Scientist: The target is the RNA polymerase sigma-70 factor from Bacteroidota, possibly one domain of it: MSDFEQIKQIKAGNIKVYESLFRSLYPGLCGYGLKILHNREVAEEMVQEVFYLLWKNRETLQINSSLNAYLYKAVYNKCLHYIEHQQVVDKYAANQMTIAAATYSTNDAMQTGELYLVYKKTLQQLPLRCRKIFQMNRTYGFKYQEIADKLSLSVKTVEADMGKALKAFRQSFAEFHMTE

The starting design is a 64-residue minibinder: MEEDVKEILEKGTPEFREAAREIFSGFLKDFKRFKNGENTDETIDRLVLYLSRHPRLLEKFENQ

A model of the two together, with the target as the first chain:
């Protein structure tokens, strides 16, 4: 089926053509998002949102390129917007570009890798609900009220579980900081 | 056509690479401060925030 016929059928509400497109392109689009974001769960969410919006807005859809190129560009744009929302704009971060170029070393890379392993271990050791709440807030940027709503918890419970998570990281990182 | 997609899949866009470089530079400075004795809750929380948002950037160095 040609791209024009696929687009025509999707605009007409043909859910079978839409589902076929989703199944055929989903793995490739997720692999693409993974290369950009280096986070499979978030990459899958971006791709799912792109397909959701494709279906929801199908009647007004204007595609001037191939359907494949359109979908890859849409995923790329979603990934950029995600990165921008996760990036902390900080005067301190802006000044680091010059300093990092002067001070980055192989030893720094090894030692930061060791801290990342401590982070991963601590994350894996968190109780399941604490881990989920922590990731929703810190990794995906959900506010406490949004987390409370999605998990059917009180905001005070979300705050308590975040406190447990942060305490665990503070403890494990303090133990890591043992040599001069 | 496919060259553009291949480049993005293998290397990321210039904007993505610049943002990743900027974030990693900030993490390194906080890590050096932490190593030099600045192990306050605030410094640790900033390190944890960086690691939670950008695990793939740091993972590349782990695998190198």
């Amino acid at each position: 089926m040609s791209d024009f016929e696929q687009i025509k059928q999707i605009k007409a509400g043909n859910i079978k053509v839409y589902e076929s497109l989703f199944r055929s392109l989903y793995p490739g689009l997720c692999g693409y998002g993974l290369k950009i974001l280096h986070n499979r769960e978030v990459a899958e969410e971006m791709v799912q949102e792109v397909f959701y919006l494709l279906w929801k807005n199908r009647e007004t859809l204007q595609i001037n390129s191939s359907l494949n190129a359109y979908l890859y560009k849409a995923v790329y744009n979603k990934c950029l917007h995600y990165i921008e929302h996760q990036q902390v704009v900080d005067k301190y971060a802006a000044n680091q570009m010059t300093i990092a170029a002067a001070t980055y070393s192989t030893n720094d890379a090894m030692q930061t890798g060791e801290l990342y392993l401590v982070y991963k271990k601590t994350l894996q050791q968190l109780p399941l609900r604490c881990r989920k709440i922590f990731q929703m807030n810190r990794t995906y940027g959900f506010k406490y009220q949004e987390i409370a709503d999605k998990l059917s918890l009180s905001v005070k419970t979300v705050e308590a579980d975040m406190g447990k998570a942060l305490k665990a990281f503070r403890q494990s990182f303090a133990e890591f900081h043992m040599t001069e | 056509m496919e060259e553009d997609v291949k480049e993005i899949l293998e290397k990321g866009t210039p904007e993505f690479r610049e943002a990743a470089r900027e974030i990693f530079s900030g993490f390194l400075k906080d890590f050096k401060r932490f190593k030099n004795g600045e192990n306050t809750d605030e410094t640790i929380d900033r390190l944890v925030l960086y690691l939670s948002r950008h695990p793939r950037l740091l993972e590349k160095f782990e695998n190198q």

Where do they meet?

Colleague: The binder's second and third helices lie against a mostly helical site. The target offers greasy and aromatic side chains, including Leu115, Tyr116, Tyr119 and Phe173, alongside charged Asp108 and Arg170. All the structures and outcomes here are computed, and none is measured.

Scientist: We compare each trial with the baseline, the best design so far. What do L9I and R53Q do?

Colleague: Predicted affinity is about unchanged, so neither swap is kept. Binder position 9, in the first helix, has no lasting contact either way. In the third helix, Gln53 loses arginine's hydrogen bond to the backbone of target Arg138, and the binder shifts. That bond appears dispensable.

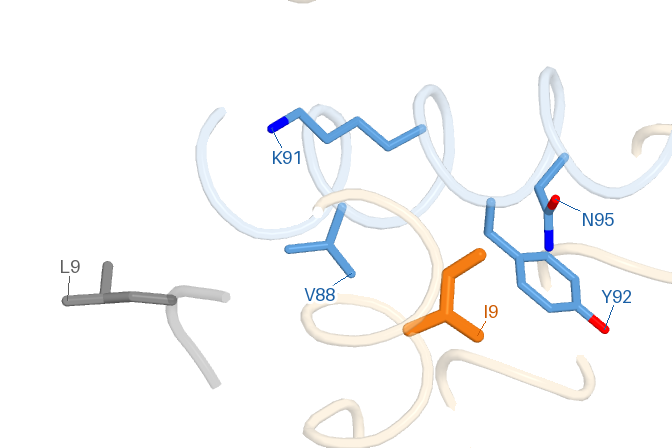
L9I near target Lys91 and Tyr92, with the old binder overlaid on the new pose; old side chains are gray, new ones orange and target residues blue. The close-ups each come from a single predicted structure, whose polar contacts are dashed; only those that persist from model to model count as bonds in the text.

Scientist: What about F34Q with G37Q?

Colleague: Predicted affinity decreases, and both are dropped. Binder Phe34, in the second helix, rested against target Phe173, Phe176 and His177, while Gly37, in a loop, grazed His177. The variant has no reliable placement. Losing aromatic packing could explain that, as could losing glycine's flexibility.

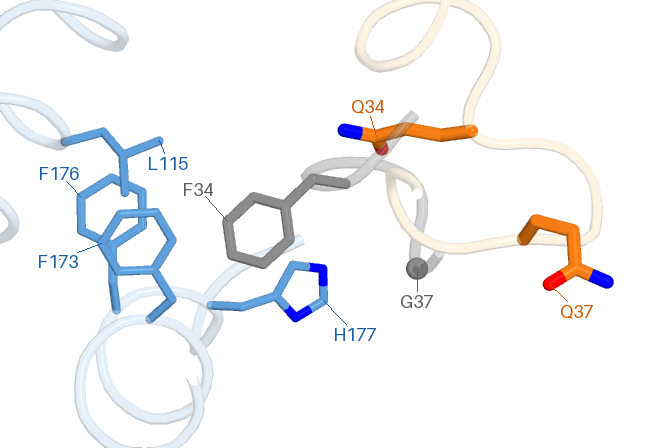
F34Q and G37Q overlaid on the earlier pose, near target Phe173, Phe176 and His177.

Scientist: And F24L with L51F?

Colleague: The pair is predicted to boost binding and becomes the baseline. In the binder's second helix, Leu24 brushes target Met97 and Ala100, where phenylalanine had no lasting partner. In the third, Phe51 keeps leucine's neighbors, target Leu115, Tyr116, Tyr119 and Phe173. The binder shifts, bringing its Phe34 against target Leu115. Better nonpolar fit is plausible, but neither swap is isolated.

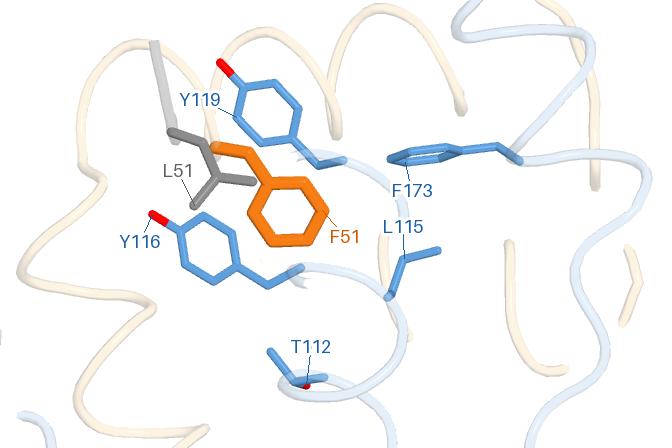
L51F among target Leu115, Tyr116, Tyr119 and Phe173.

Scientist: Suppose we apply E22K, F51L and P55M.

Colleague: Predicted affinity increases, and all three carry forward. Binder position 22, in the second helix, stays out of contact. The restored Leu51 meets target Met97, Tyr116, Tyr119 and Phe173. In the third helix, Met55 reaches target Leu123, whereas proline only skimmed Asp90 and Tyr116. Methionine offers greasy reach and suits a helix better, though the binder also moves, so the credit is uncertain.

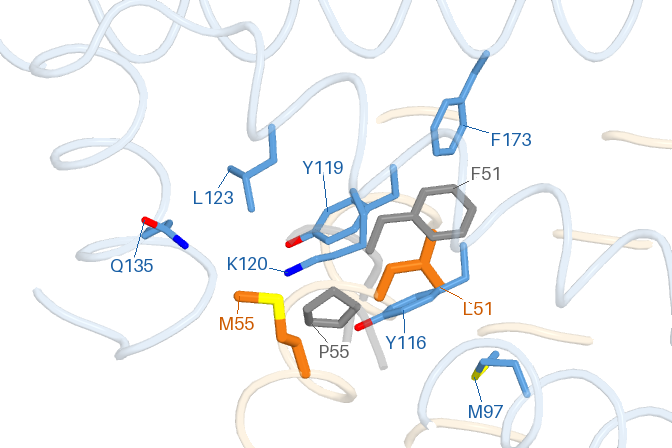
F51L and P55M beside target Tyr116, Tyr119, Leu123 and Phe173.

Scientist: How do R21T and K32Q, both in the second helix, fare?

Colleague: They are predicted to diminish binding, so the baseline stands. Binder Thr21 grazes target Tyr104, where arginine had no lasting contact, and position 32 only brushes target Asp108 before and after. These faint contacts don't explain the loss.

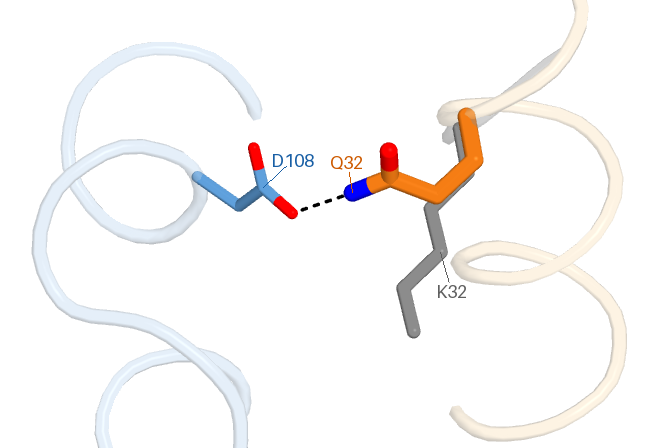
K32Q beside target Asp108.

Scientist: What happens with E2V and E18I?

Colleague: Predicted affinity increases, making this the baseline. In the binder's first helix, Val2 lies against target Tyr104, where glutamate met Ile99. In the second, Ile18 lightly touches target Gln86, Val89 and Asp90, while glutamate had no regular partner. The binder repositions, and its His54 gains target Tyr116. Shedding negative charge or adding nonpolar surface may help.

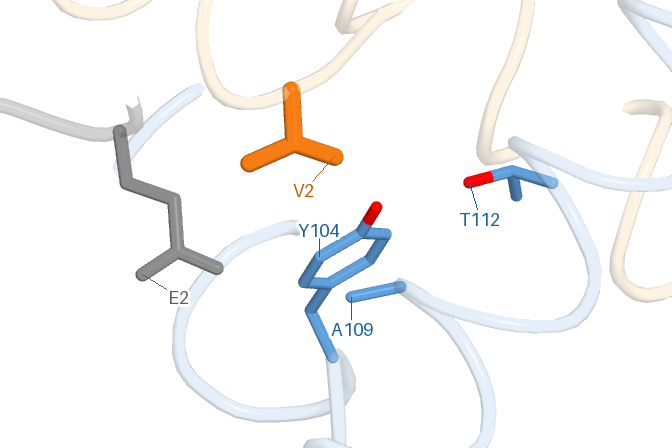
E2V near target Tyr104, with the old binder overlaid on the new pose.

Scientist: Now take K35H with M55V.

Colleague: Predicted affinity decreases sharply, and both are discarded. Binder Lys35, in the second helix, formed a salt bridge with target Asp108 and a hydrogen bond with Gln111. Binder Met55 lay along target Tyr119, Lys120 and Leu123. No dependable pose emerges for the variant. Both replacements are shorter, so either may fail to reach its partners.

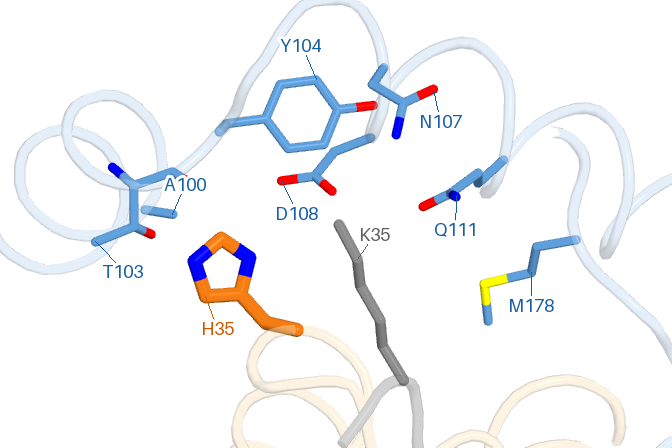
K35H overlaid on the earlier pose, near target Asp108, Gln111 and Met178.

Scientist: And E15L, K22Y and L51A together?

Colleague: That set is predicted to diminish binding greatly, so it is dropped, and the binder's placement becomes uncertain. In its second helix, Glu15 hydrogen-bonded to target Asn39, while Lys22 had no lasting contact. Its Leu51 nestled against target Tyr116, Tyr119 and Phe173. Alanine probably leaves a cavity there, although the other swaps may contribute.

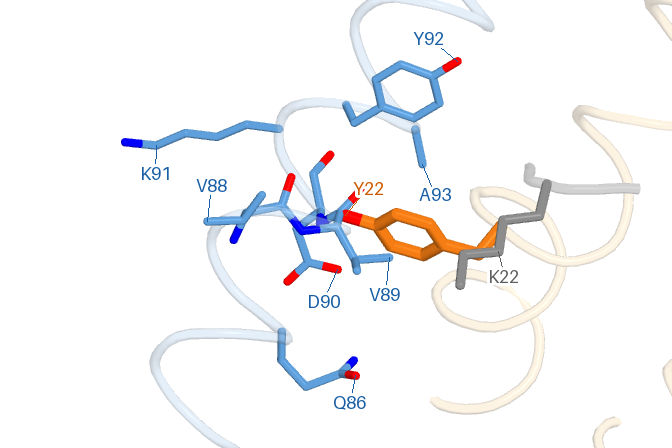
K22Y overlaid on the earlier pose, near target Val89, Asp90 and Tyr92.

Scientist: What about F31M, L51R and E59K?

Colleague: Predicted affinity decreases steeply, with no trustworthy pose, and the baseline stays. Binder Phe31, in the second helix, covered target Gln111, Thr112, Leu115 and Met178. Binder Glu59, in the third, hydrogen-bonded to target Tyr140. Arg51 would push a charge into the aromatic patch that leucine filled, a likely cost, but all three swaps disturb existing contacts.

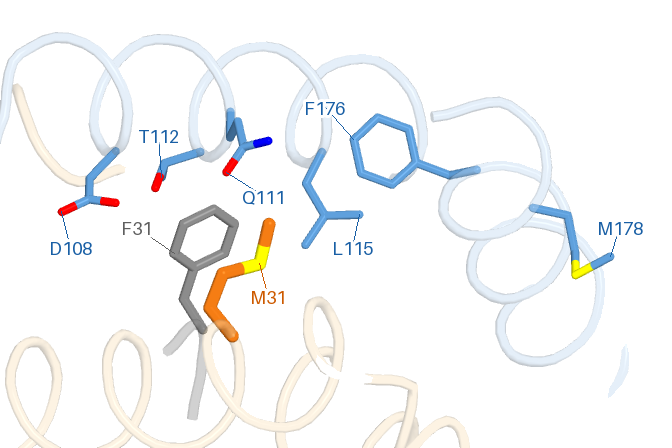
F31M beside target Gln111, Thr112, Leu115 and Met178.

Scientist: What do R21T and K32Q do on the present baseline?

Colleague: This time predicted affinity holds about level, and they aren't adopted. Binder Thr21 keeps arginine's contact with target Ala93 and adds Gln96. Binder Gln32 skims target Tyr104 and Asp108 instead of Thr103. The same pair was unfavorable earlier, so its effect seems to depend on the surrounding sequence and pose.

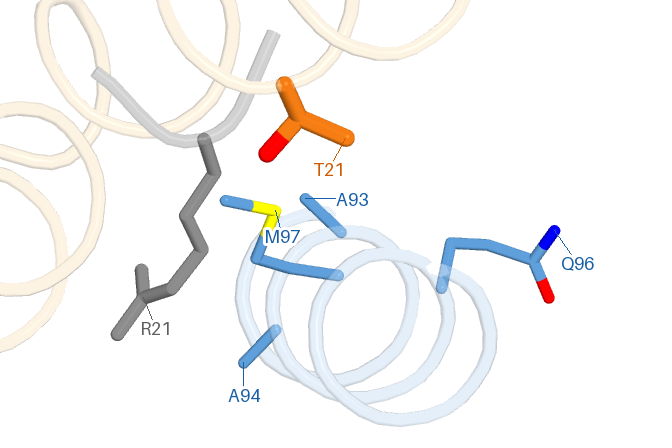
R21T beside target Ala93 and Gln96.

Scientist: And K32Q paired with E62K?

Colleague: There is little change in predicted affinity, so neither is kept. Binder Gln32 now hydrogen-bonds to target Asp108, where lysine only grazed Thr103. Position 62, in the binder's third helix, stays out of contact. An exposed hydrogen bond competes with water, which may be why it brings no clear gain.

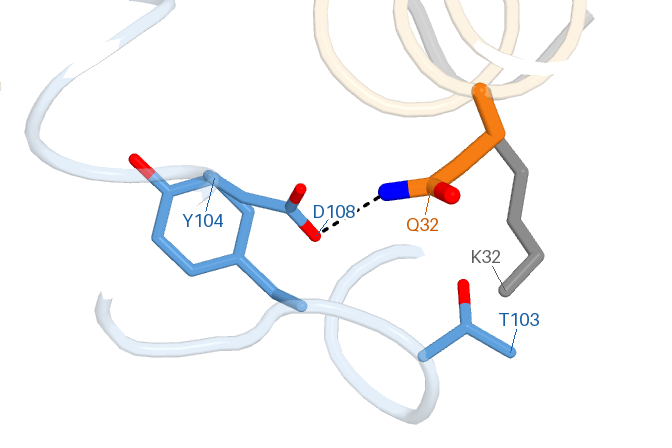
K32Q near target Thr103, Tyr104 and Asp108.

Scientist: How about R21T with R53Q?

Colleague: Binding is predicted to stay much the same, and so the baseline remains. Binder Thr21 extends from target Ala93 to Gln96 and Met97, while position 53 just brushes target Arg138 either way. Binder Lys32 also gains a salt bridge to target Asp108. Extra contacts need not mean a better design.

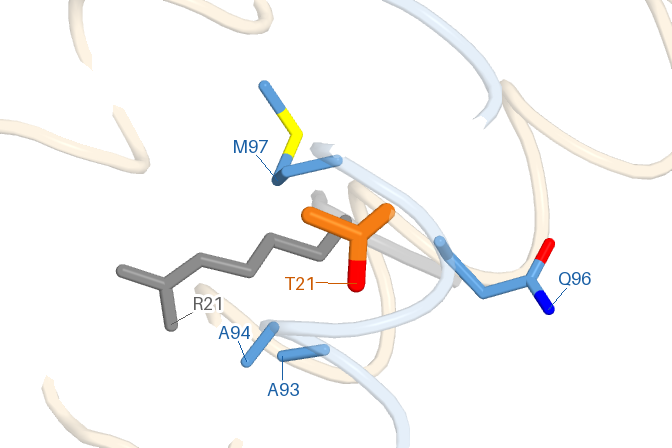
R21T beside target Ala93, Gln96 and Met97.

Scientist: What follows from I18K and K29R?

Colleague: Predicted affinity hardly moves, and both are left behind. Binder Lys18 gives up isoleucine's light touch on target Gln86, Val89 and Asp90. Position 29, also in the second helix, has no lasting partner as either residue. This suggests that isoleucine's greasy surface at 18 matters little.

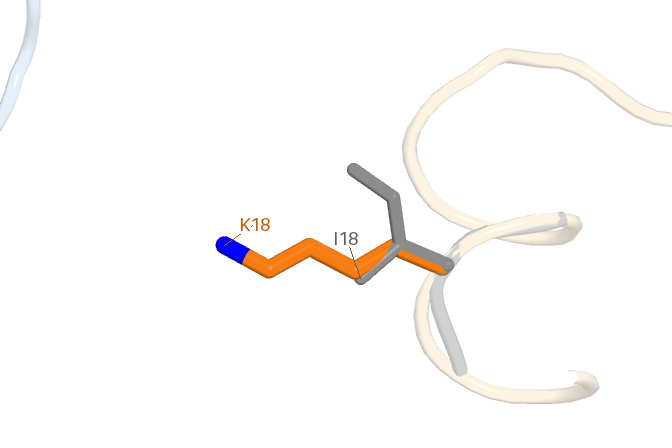
I18K, with the old binder overlaid on the new pose and no target residue close enough to draw.

Scientist: Consider E15F with R21A.

Colleague: The pair is predicted to be roughly neutral for binding and isn't retained. Binder Phe15 loses the hydrogen bond to target Asn39 and finds no replacement. Binder Ala21 meets target Gln96 instead of Ala93. Neither original side chain looks essential, which also makes Glu15 a less likely cause of the earlier loss involving L51A.

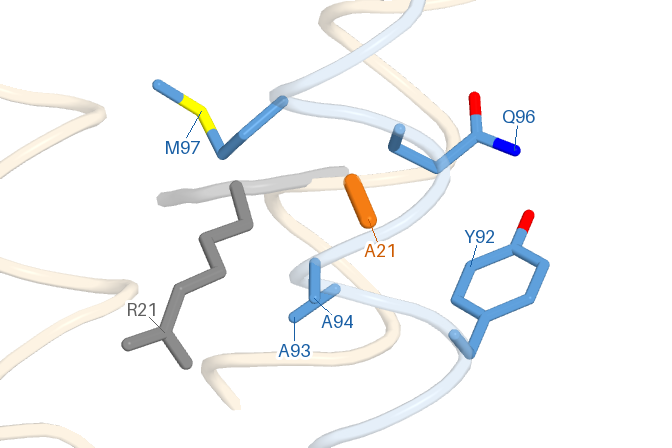
R21A near target Ala93 and Gln96.

Scientist: What about K35Q and D41A?

Colleague: Predicted affinity is essentially steady, so the baseline holds. Binder Gln35 trades the salt bridge with target Asp108 for a hydrogen bond and still bonds to Gln111. In the third helix, binder Ala41 touches target Arg170 but loses aspartate's salt bridge. Both charges appear expendable, perhaps because glutamine preserves the polar links and binder Asp45 can still pair with Arg170.

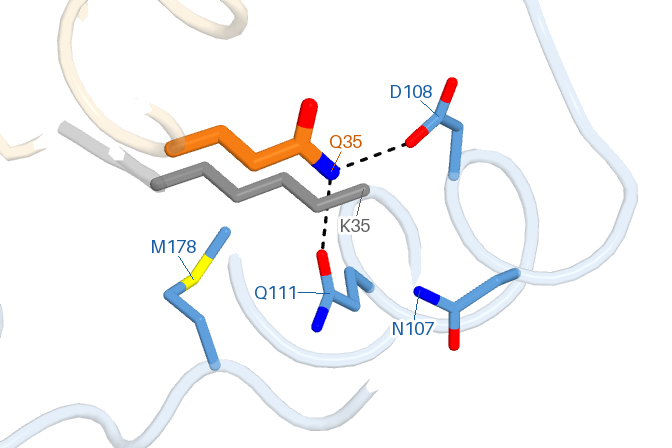
K35Q beside target Asp108 and Gln111.

Scientist: And V2T with F27W?

Colleague: These are predicted to diminish binding and are dropped. Binder Thr2 loses valine's contact with target Tyr104. In the second helix, Trp27 meets target Thr112 and Leu115, as phenylalanine did. The binder shifts, separating its His54 from target Tyr116 and its Met55 from target Lys120. The bulkier ring or the more polar threonine could be responsible.

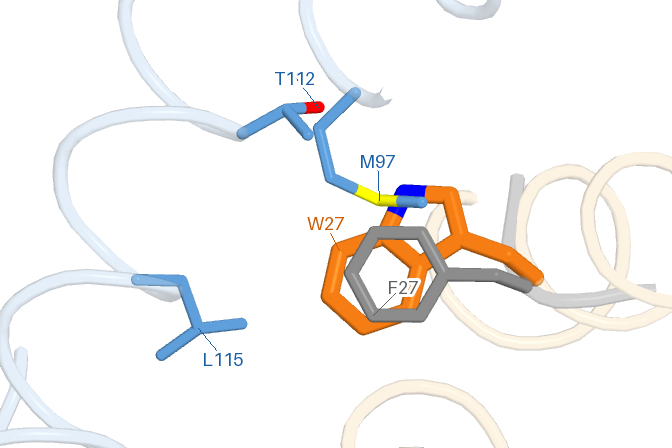
F27W near target Thr112 and Leu115, with the old binder overlaid on the new pose.

Scientist: What do F34W and S52W do?

Colleague: Predicted affinity decreases by a wide margin, and neither is kept. Binder Trp34 holds target Phe173 and adds Ala174, but loses Leu115, Phe176 and Met178. In the third helix, Trp52 hydrogen-bonds to target Thr139, whereas serine bonded to Tyr119. The binder moves, and its Arg56 and Glu59 leave target Tyr140. The larger rings may crowd the interface.

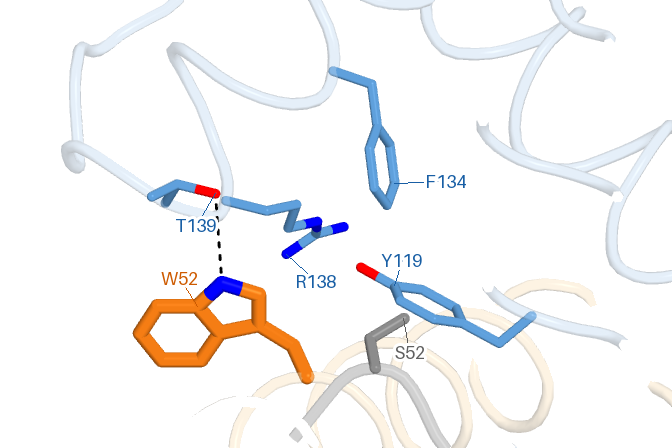
S52W among target Tyr119, Phe134, Arg138 and Thr139.

Scientist: Which design is best overall?

Colleague: The one carrying E2V, E18I, E22K, F24L and P55M, with leucine restored at 51. It is predicted to bind far better than the start, in a confidently modelled interface: MVEDVKEILEKGTPEFRIAARKILSGFLKDFKRFKNGENTDETIDRLVLYLSRHMRLLEKFENQ

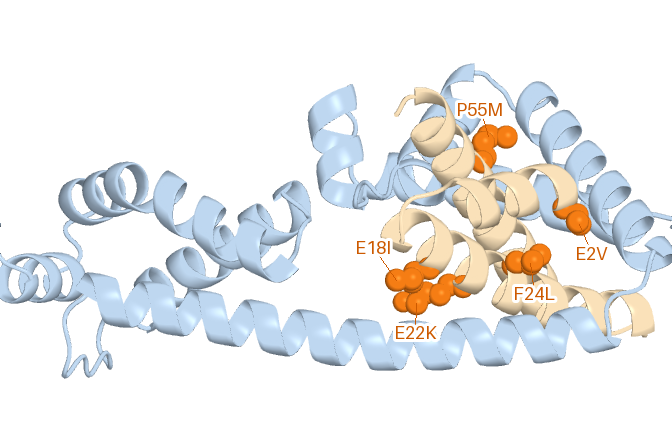
The final complex, with the target pale blue, the binder pale orange and side chains that differ from the start as orange spheres.

Scientist: So what does this target want from a binder?

Colleague: The predictions favor a nonpolar core. Binder Phe27, Phe31 and Phe34 surround target Leu115, while binder Ile44, Leu47, Val48 and Leu51 gather on target Phe173, though only 51 of that group is varied. It accepts leucine or phenylalanine. The favored design also has leucine at 24, valine at 2 against target Tyr104, and methionine at 55 reaching target Leu123.

Around that core, the predictions favor a long polar side chain, lysine or glutamine, at binder position 35 for target Asp108 and Gln111, and the small Ser52 for target Tyr119. Binder positions 15, 18, 21, 29, 32, 41, 53 and 62 look tolerant on this baseline, and added contacts there bring little.

They disfavor alanine or arginine at 51, glutamine at 34, histidine at 35, valine at 55, and tryptophan at 27, 34 or 52. Each comes with other swaps, so these are cautions about combinations, but together they suggest keeping the core filled, uncharged and uncrowded.